An arginine on a loop beside a patch of greasy strands was the most distinctive residue of this site on YigI, a bacterial medium/long-chain acyl-CoA thioesterase. The binder was a 94-residue minibinder. No design here was made or tested, so all structures and outcomes are computed.

Target sequence: MSAEFDLVRQKVTESFLKQTIMSTIGATIETIEPGEVTIKLPFKEGLSQQDGFIHAGVITTIVDSACGYAAMTLMPEDARVLTIEFKSNFASPAIGDFFIAKGKVIKPGRTIMIASGDVHAHKNVDNEAKLVSLMQASMMVINP

Starting binder: SYYAERYNNLSDEEKEAVDALRDAFERAVAKSGGSEASQQLFESFSQVFVYLPGFVTTAEFLEELIEFAEFKGDPEYEALIAALKEELAELRAQ

A model of the two together, with the target as the first chain:
């Protein structure tokens, strides 16, 4: 029920907060739902590559985590997730005021899951989002 | 290494399950012609075999691996999928 899923949200949130890189880059979790997690990254100059765009590595970090946590929401409480592989395609430069990474499980499984991810750039003054990156990730459910 | 240490701490029964899975997957890769894609898949998943005992059976993992490969739809996996299905059928006949 919803109370049971609140424990899942707490598990995901606690795991996210232990990833110190997330606080370093200023990323926060926005939503946690069954098979779907979003992460918000505000623009920070210290994350830019030489042309002023958010570095591709930072974009990849948040969408990879969103995919992994999306899979985690569908796993037993004591299971862990390990990303086996991913592929990213960058559709446009990472230009914006903040970025939303969404991970969504597209093939659930007991031990092997596949998630899709995307990152959109947003500007404070309008509601349009521009696609920056697409990812597909394959993950293992592992037990202690 | 982490893999070796984890493996050494498994029971004899658990080690047999891990070894059987590794052997079945390796046979399937060899029977499929050993394509680069098939070998890479083996290398990727073999890293986690030691975590599977007590969680899923060898047959259950093979089923999911077949489903994974089918979902990917890579033509280079067709021969591997066929070989894995044969391994699964043999395992279930025991």
């Amino acid at each position: 029920m919803s109370a049971e899923f609140d424990l899942v949200r707490q598990k995901v949130t606690e795991s996210f907060l232990k990833q110190t890189i997330m606080s370093t880059i200023g990323a926060t979790i926005e939503t946690i739902e069954p098979g779907e997690v979003t992460i918000k990254l505000p623009f920070k100059e210290g994350l830019s590559q030489q042309d002023g765009f958010i570095h591709a590595g930072v974009i990849t970090t948040i969408v990879d985590s969103a995919c992994g946590y999306a899979a985690m929401t569908l796993m037993p409480e004591d299971a862990r997730v390990l990303t086996i592989e991913f592929k990213s395609n960058f559709a446009s430069p990472a230009i914006g005021d903040f970025f939303i990474a969404k991970g969504k499980v597209i093939k659930p499984g007991r031990t092997i899951m596949i998630a899709s991810g995307d990152v959109h750039a947003h500007k404070n003054v309008d509601n349009e989002a521009k696609l920056v990156s697409l990812m597909q990730a394959s993950m293992m459910v592992i037990n202690p | 290494s982490y893999y070796a240490e984890r493996y050494n701490n498994l029971s004899d029964e658990e080690k047999e399950a891990v070894d059987a899975l590794r052997d079945a997957f390796e046979r399937a890769v060899a029977k499929s012609g050993g394509s680069e894609a098939s070998q890479q898949l083996f290398e990727s998943f073999s890293q986690v075999f030691v975590y599977l005992p007590g969680f899923v059976t060898t047959a259950e993992f093979l089923e999911e691996l077949i489903e994974f490969a089918e979902f990917k739809g890579d033509p280079e996996y067709e021969a591997l999928i066929a070989a894995l299905k044969e391994e699964l059928a043999e395992l279930r006949a025991q």

That arginine was the target's R110. The binder's third and fourth helices covered the target's I112, I114, M140 and I142, while the loop between them ran past R110, T111 and N143. Each trial mutated the current lead, initially the starting binder.

## Trial 1: F55T

Relative to the starting design, F55T gave an equivalent predicted binder and was not kept. The loop phenylalanine had touched the target's T111, V141 and N143, with a backbone hydrogen bond to R110. Threonine traded these for a hydrogen bond to N143, suggesting that the ring was dispensable.

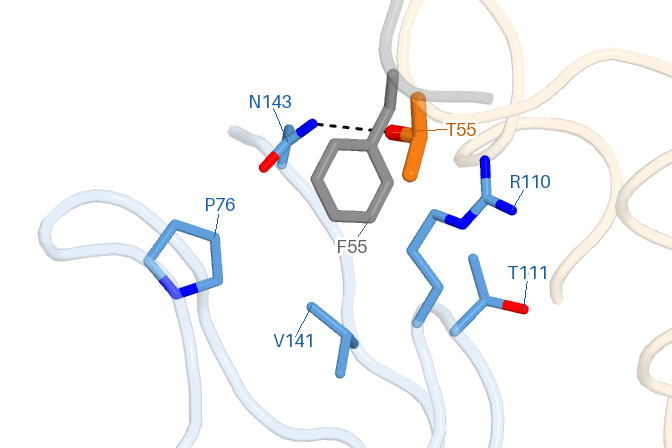
F55T near target R110, T111, V141 and N143, with the old side chain gray, the new one orange and target residues blue. Here and below, any dashes link polar atoms that lie close in one sampled model; the discussion ignores those that don't recur across predictions.

## Trial 2: F71M

In this binder, F71M sharply reduced predicted binding. On the fourth helix, F71 had spanned the target's I106, K107 and I114. Methionine reached the isoleucines but missed K107, perhaps because a flexible chain covers less surface than a flat ring.

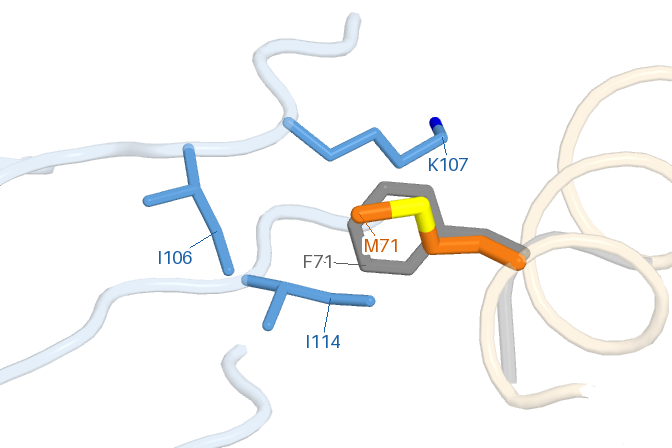
F71M beside target I106, K107 and I114.

## Trial 3: R6H and E64K

Introducing R6H and E64K greatly lowered predicted affinity and left no reliable bound structure. R6, on the first helix, had hydrogen-bonded to the target's N143 and P144 backbone, and E64, on the fourth, to the backbone from R110 to I112. Lysine cannot accept such bonds and might repel R110, but neither mutation was tested alone.

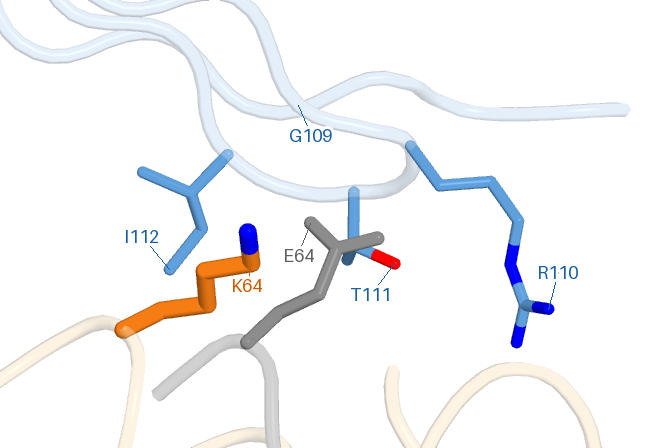
E64K beside target G109, R110, T111 and I112.

## Trial 4: V56Y and F61I

V56Y with F61I was worth a look, because it impaired modelled binding. In the loop, tyrosine kept valine's contacts with the target's R110 and T111 and added a hydrogen bond to the R110 backbone. On the fourth helix, isoleucine touched T111 instead of I112 and M140. Lost hydrophobic cover or the bulkier loop could have been responsible.

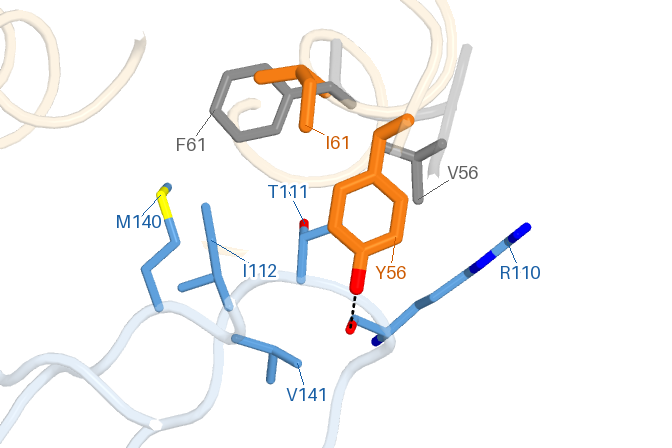
V56Y and F61I near target R110, T111, I112 and M140.

## Trial 5: F45L and F55M

The short version for F45L with F55M: likely no change in predicted binding. Leucine on the third helix kept the target's M140 and exchanged I112 for I84, while methionine lay along V141, I142 and N143. Other greasy side chains apparently sufficed, and the current lead stood.

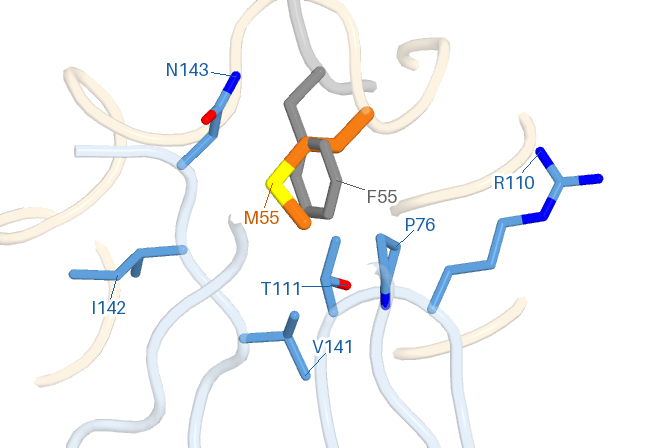
F55M near target V141, I142 and N143.

## Trial 6: F71L

Relative to the current lead, F71L made a poorer predicted binder. Leucine retained the target's K107 but lost I106 and I114. As with methionine, hydrophobicity seemed insufficient without the ring's breadth.

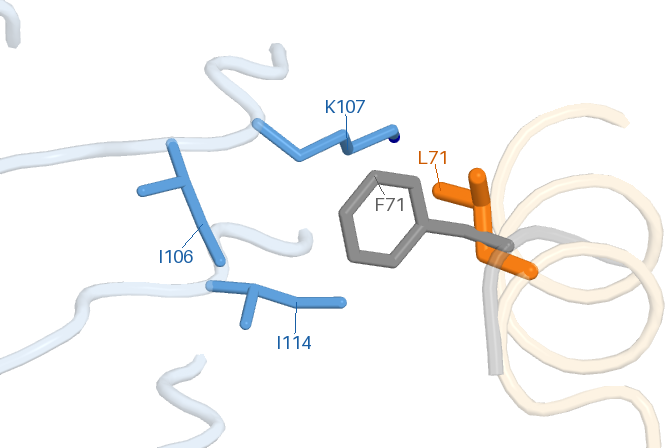
F71L beside target I106, K107 and I114.

## Trial 7: Y51I and V56W

Together, Y51I and V56W severely reduced predicted binding, and the complex could not be modelled with confidence. Y51, on the third helix, had rested against the target's I142, and V56 against R110 and T111. Either losing the tyrosine or crowding the loop with tryptophan might explain this.

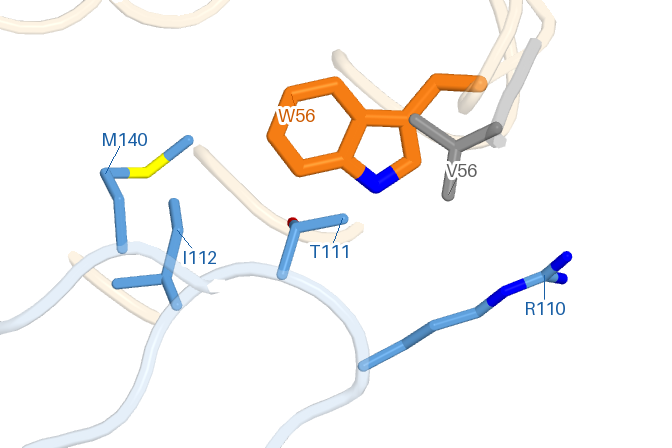
V56W, laid onto the earlier design's pose, near target R110 and T111.

## Trial 8: F71Q

Introducing F71Q lowered predicted affinity steeply, with no dependable placement of the binder. A polar amide was presumably a poor substitute for the ring against the target's I106, I114 and the hydrocarbon stem of K107.

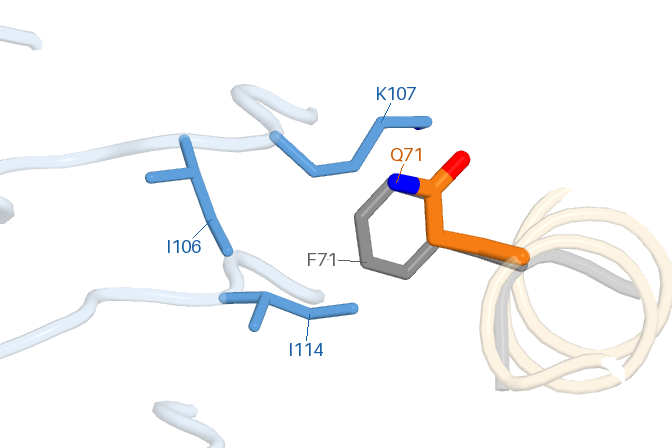
F71Q beside target I106, K107 and I114.

## Trial 9: E64D

E64D deserved attention, because it improved modelled binding and became the current lead. Aspartate gave up glutamate's hydrogen bonds to the target backbone, kept the one to the T111 side chain and formed a salt bridge with R110. The binder's E63 also joined E60 in pairing with R110. The shorter acid probably let the arginine settle among these negative charges.

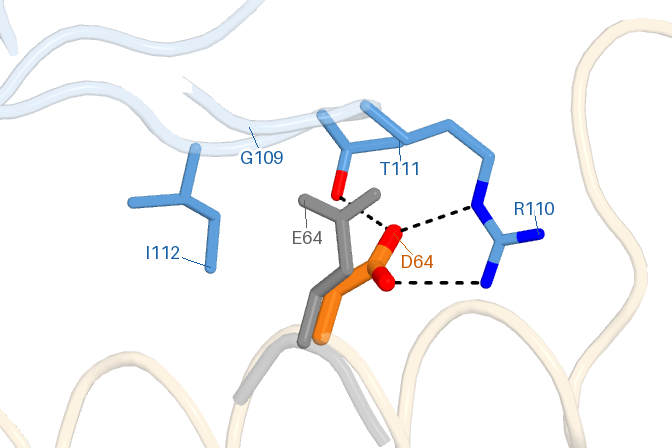
E64D beside target G109, R110, T111 and I112.

## Trial 10: F55R

In short, F55R meant likely better binding in the model, and it was carried forward. Phenylalanine had offered only surface contact with the target's T111, V141 and N143. Arginine lay along A79, V141 and I142, hydrogen-bonded to N143 and formed a salt bridge with D78. Its long stem and charged tip seemed to suit this mixed surface. The backbone of the binder's Y51 also gained hydrogen bonds to N143.

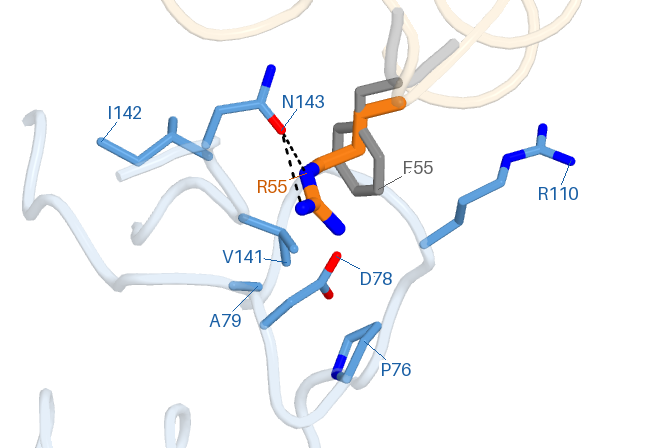
F55R near target D78, A79, V141, I142 and N143.

## Trial 11: F68T

Against the current lead, F68T gave an equivalent predicted binder and was set aside. On the fourth helix, F68 had covered the target's I112, I114 and S138, whereas threonine reached only I112. New contacts elsewhere, including the binder's F61 with I112, may have compensated.

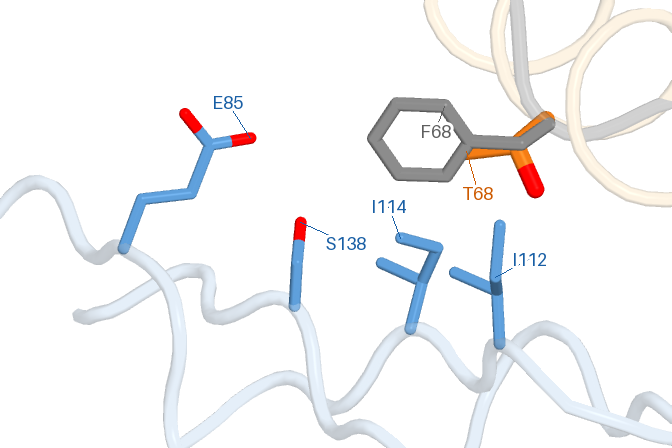
F68T beside target I112, I114 and S138.

## Trial 12: F45W and Y51N

In this binder, F45W with Y51N reduced predicted binding. Tryptophan still met the target's I84, I112 and M140, and asparagine retained the I142 contact and the backbone bonds to N143. The contacts offered no clear explanation.

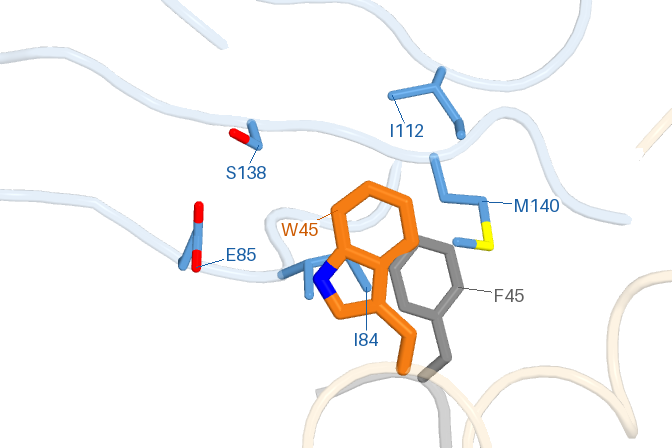
F45W beside target I84, I112 and M140.

## Trial 13: V56S

Introducing V56S lowered predicted affinity. Valine had nestled against the target's R110 and T111, but serine only grazed T111. The small polar side chain probably left this loop poorly supported.

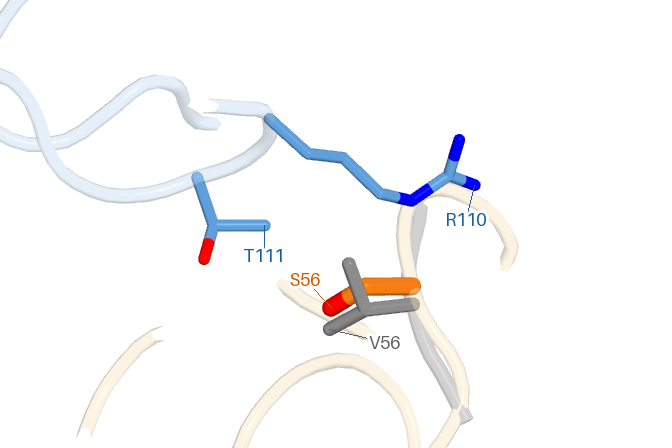
V56S beside target R110 and T111.

## Trial 14: L52V and R55K

L52V with R55K merited a look, because it impaired modelled binding. Valine, on the third helix, nearly lost leucine's contact with the target's M140. Lysine touched T111 and V141 but made neither the D78 salt bridge nor the N143 hydrogen bond. Either loss could have contributed.

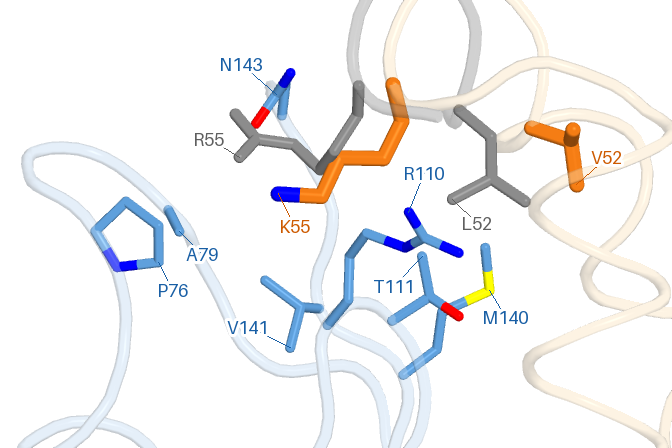
L52V and R55K near target T111, M140, V141 and N143.

## Trial 15: R55K

The short version for R55K alone: likely much worse predicted binding. Lysine again missed the target's D78, and the binder's Y51 and P53 lost their backbone bonds to N143. Arginine's reach and forked tip thus seemed to matter beyond its charge. The contacts did not explain why lysine fared less badly alongside L52V.

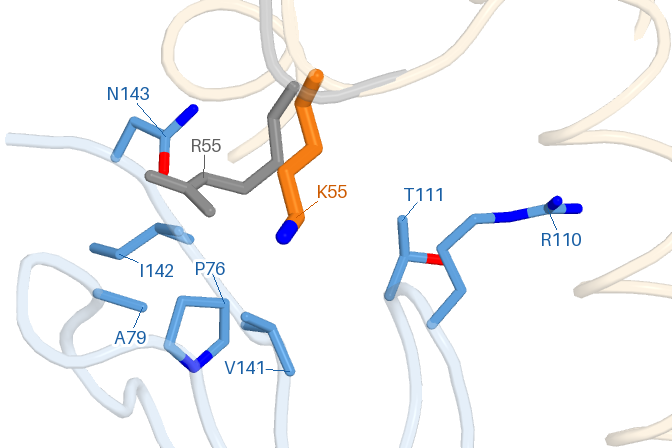
R55K near target A79, T111, V141, I142 and N143.

## Trial 16: E63V and L65Q

Relative to the current lead, E63V with L65Q made a far poorer predicted binder, whose position was uncertain. These fourth-helix mutations removed an acid paired with the target's R110 and put a polar group where leucine had met I112. Both were plausible causes.

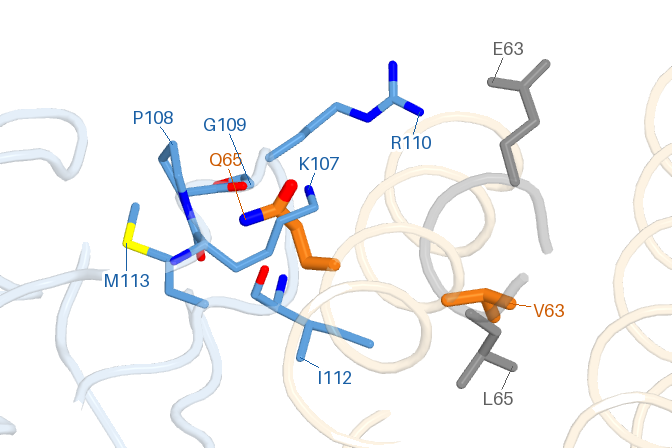
E63V and L65Q, laid onto the earlier design's pose, near target R110 and I112.

## Trial 17: V48A and L65M

In this binder, V48A with L65M boosted predicted binding, and both were kept. Alanine on the third helix still touched the target's M140, methionine still touched I112, and the binder's F61 gained T111 and M140. A smaller side chain and a more flexible one may have let the helices seat better, though neither could be credited alone.

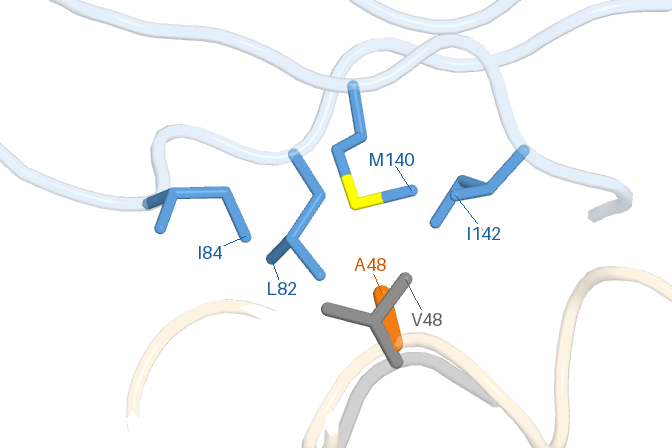
V48A near target L82, I84, M140 and I142.

## Trial 18: F45W

Introducing F45W alone left predicted affinity about the same, so it was not adopted. Tryptophan kept the target's I84, I112 and M140 and added S138 and M139, without evident benefit. This hinted that Y51N had caused the loss in trial 12, although the background had since changed.

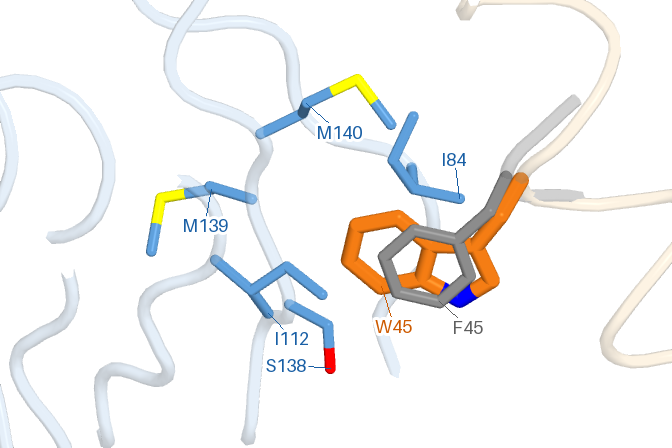
F45W beside target I84, I112, S138, M139 and M140.

## The final design

The best design came from trial 17 and carried V48A, F55R, E64D and L65M. Its modelled interface was confident, and its predicted binding was far better than at the start.

Final binder: SYYAERYNNLSDEEKEAVDALRDAFERAVAKSGGSEASQQLFESFSQAFVYLPGRVTTAEFLEDMIEFAEFKGDPEYEALIAALKEELAELRAQ

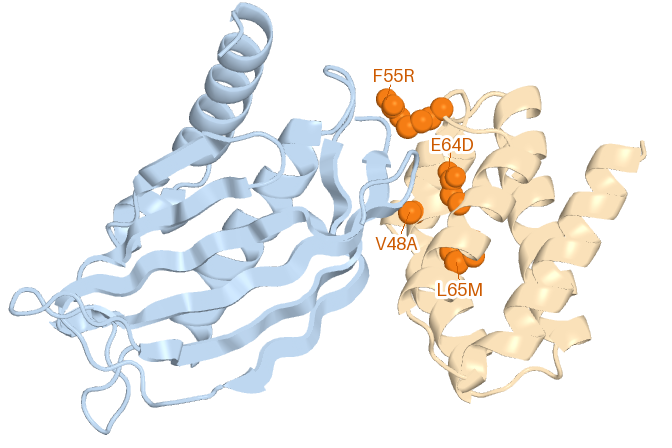
The whole final complex, with the target pale blue, the binder pale orange and side chains that differ from the start as orange spheres.

## What the target wanted

The predictions favored acids at binder positions 60, 63 and 64 around the target's R110, with aspartate preferred at 64. They favored arginine at binder position 55, reaching the target's D78 and N143, and phenylalanine at 71, spanning I106, K107 and I114. Valine at binder position 56 suited the target's R110 and T111.

Between these anchors, the target's I112, M140 and I142 were best covered by the binder's F45, A48, Y51, L52, F61 and M65. Binder positions 45 and 68 tolerated changes in size.

The predictions argued against replacing the binder's F71, or placing lysine at 55 or serine at 56. Bulky rings at 56, lysine at 64, glutamine at 65 and the loss of Y51 or E63 also looked risky, although each was seen only alongside another mutation.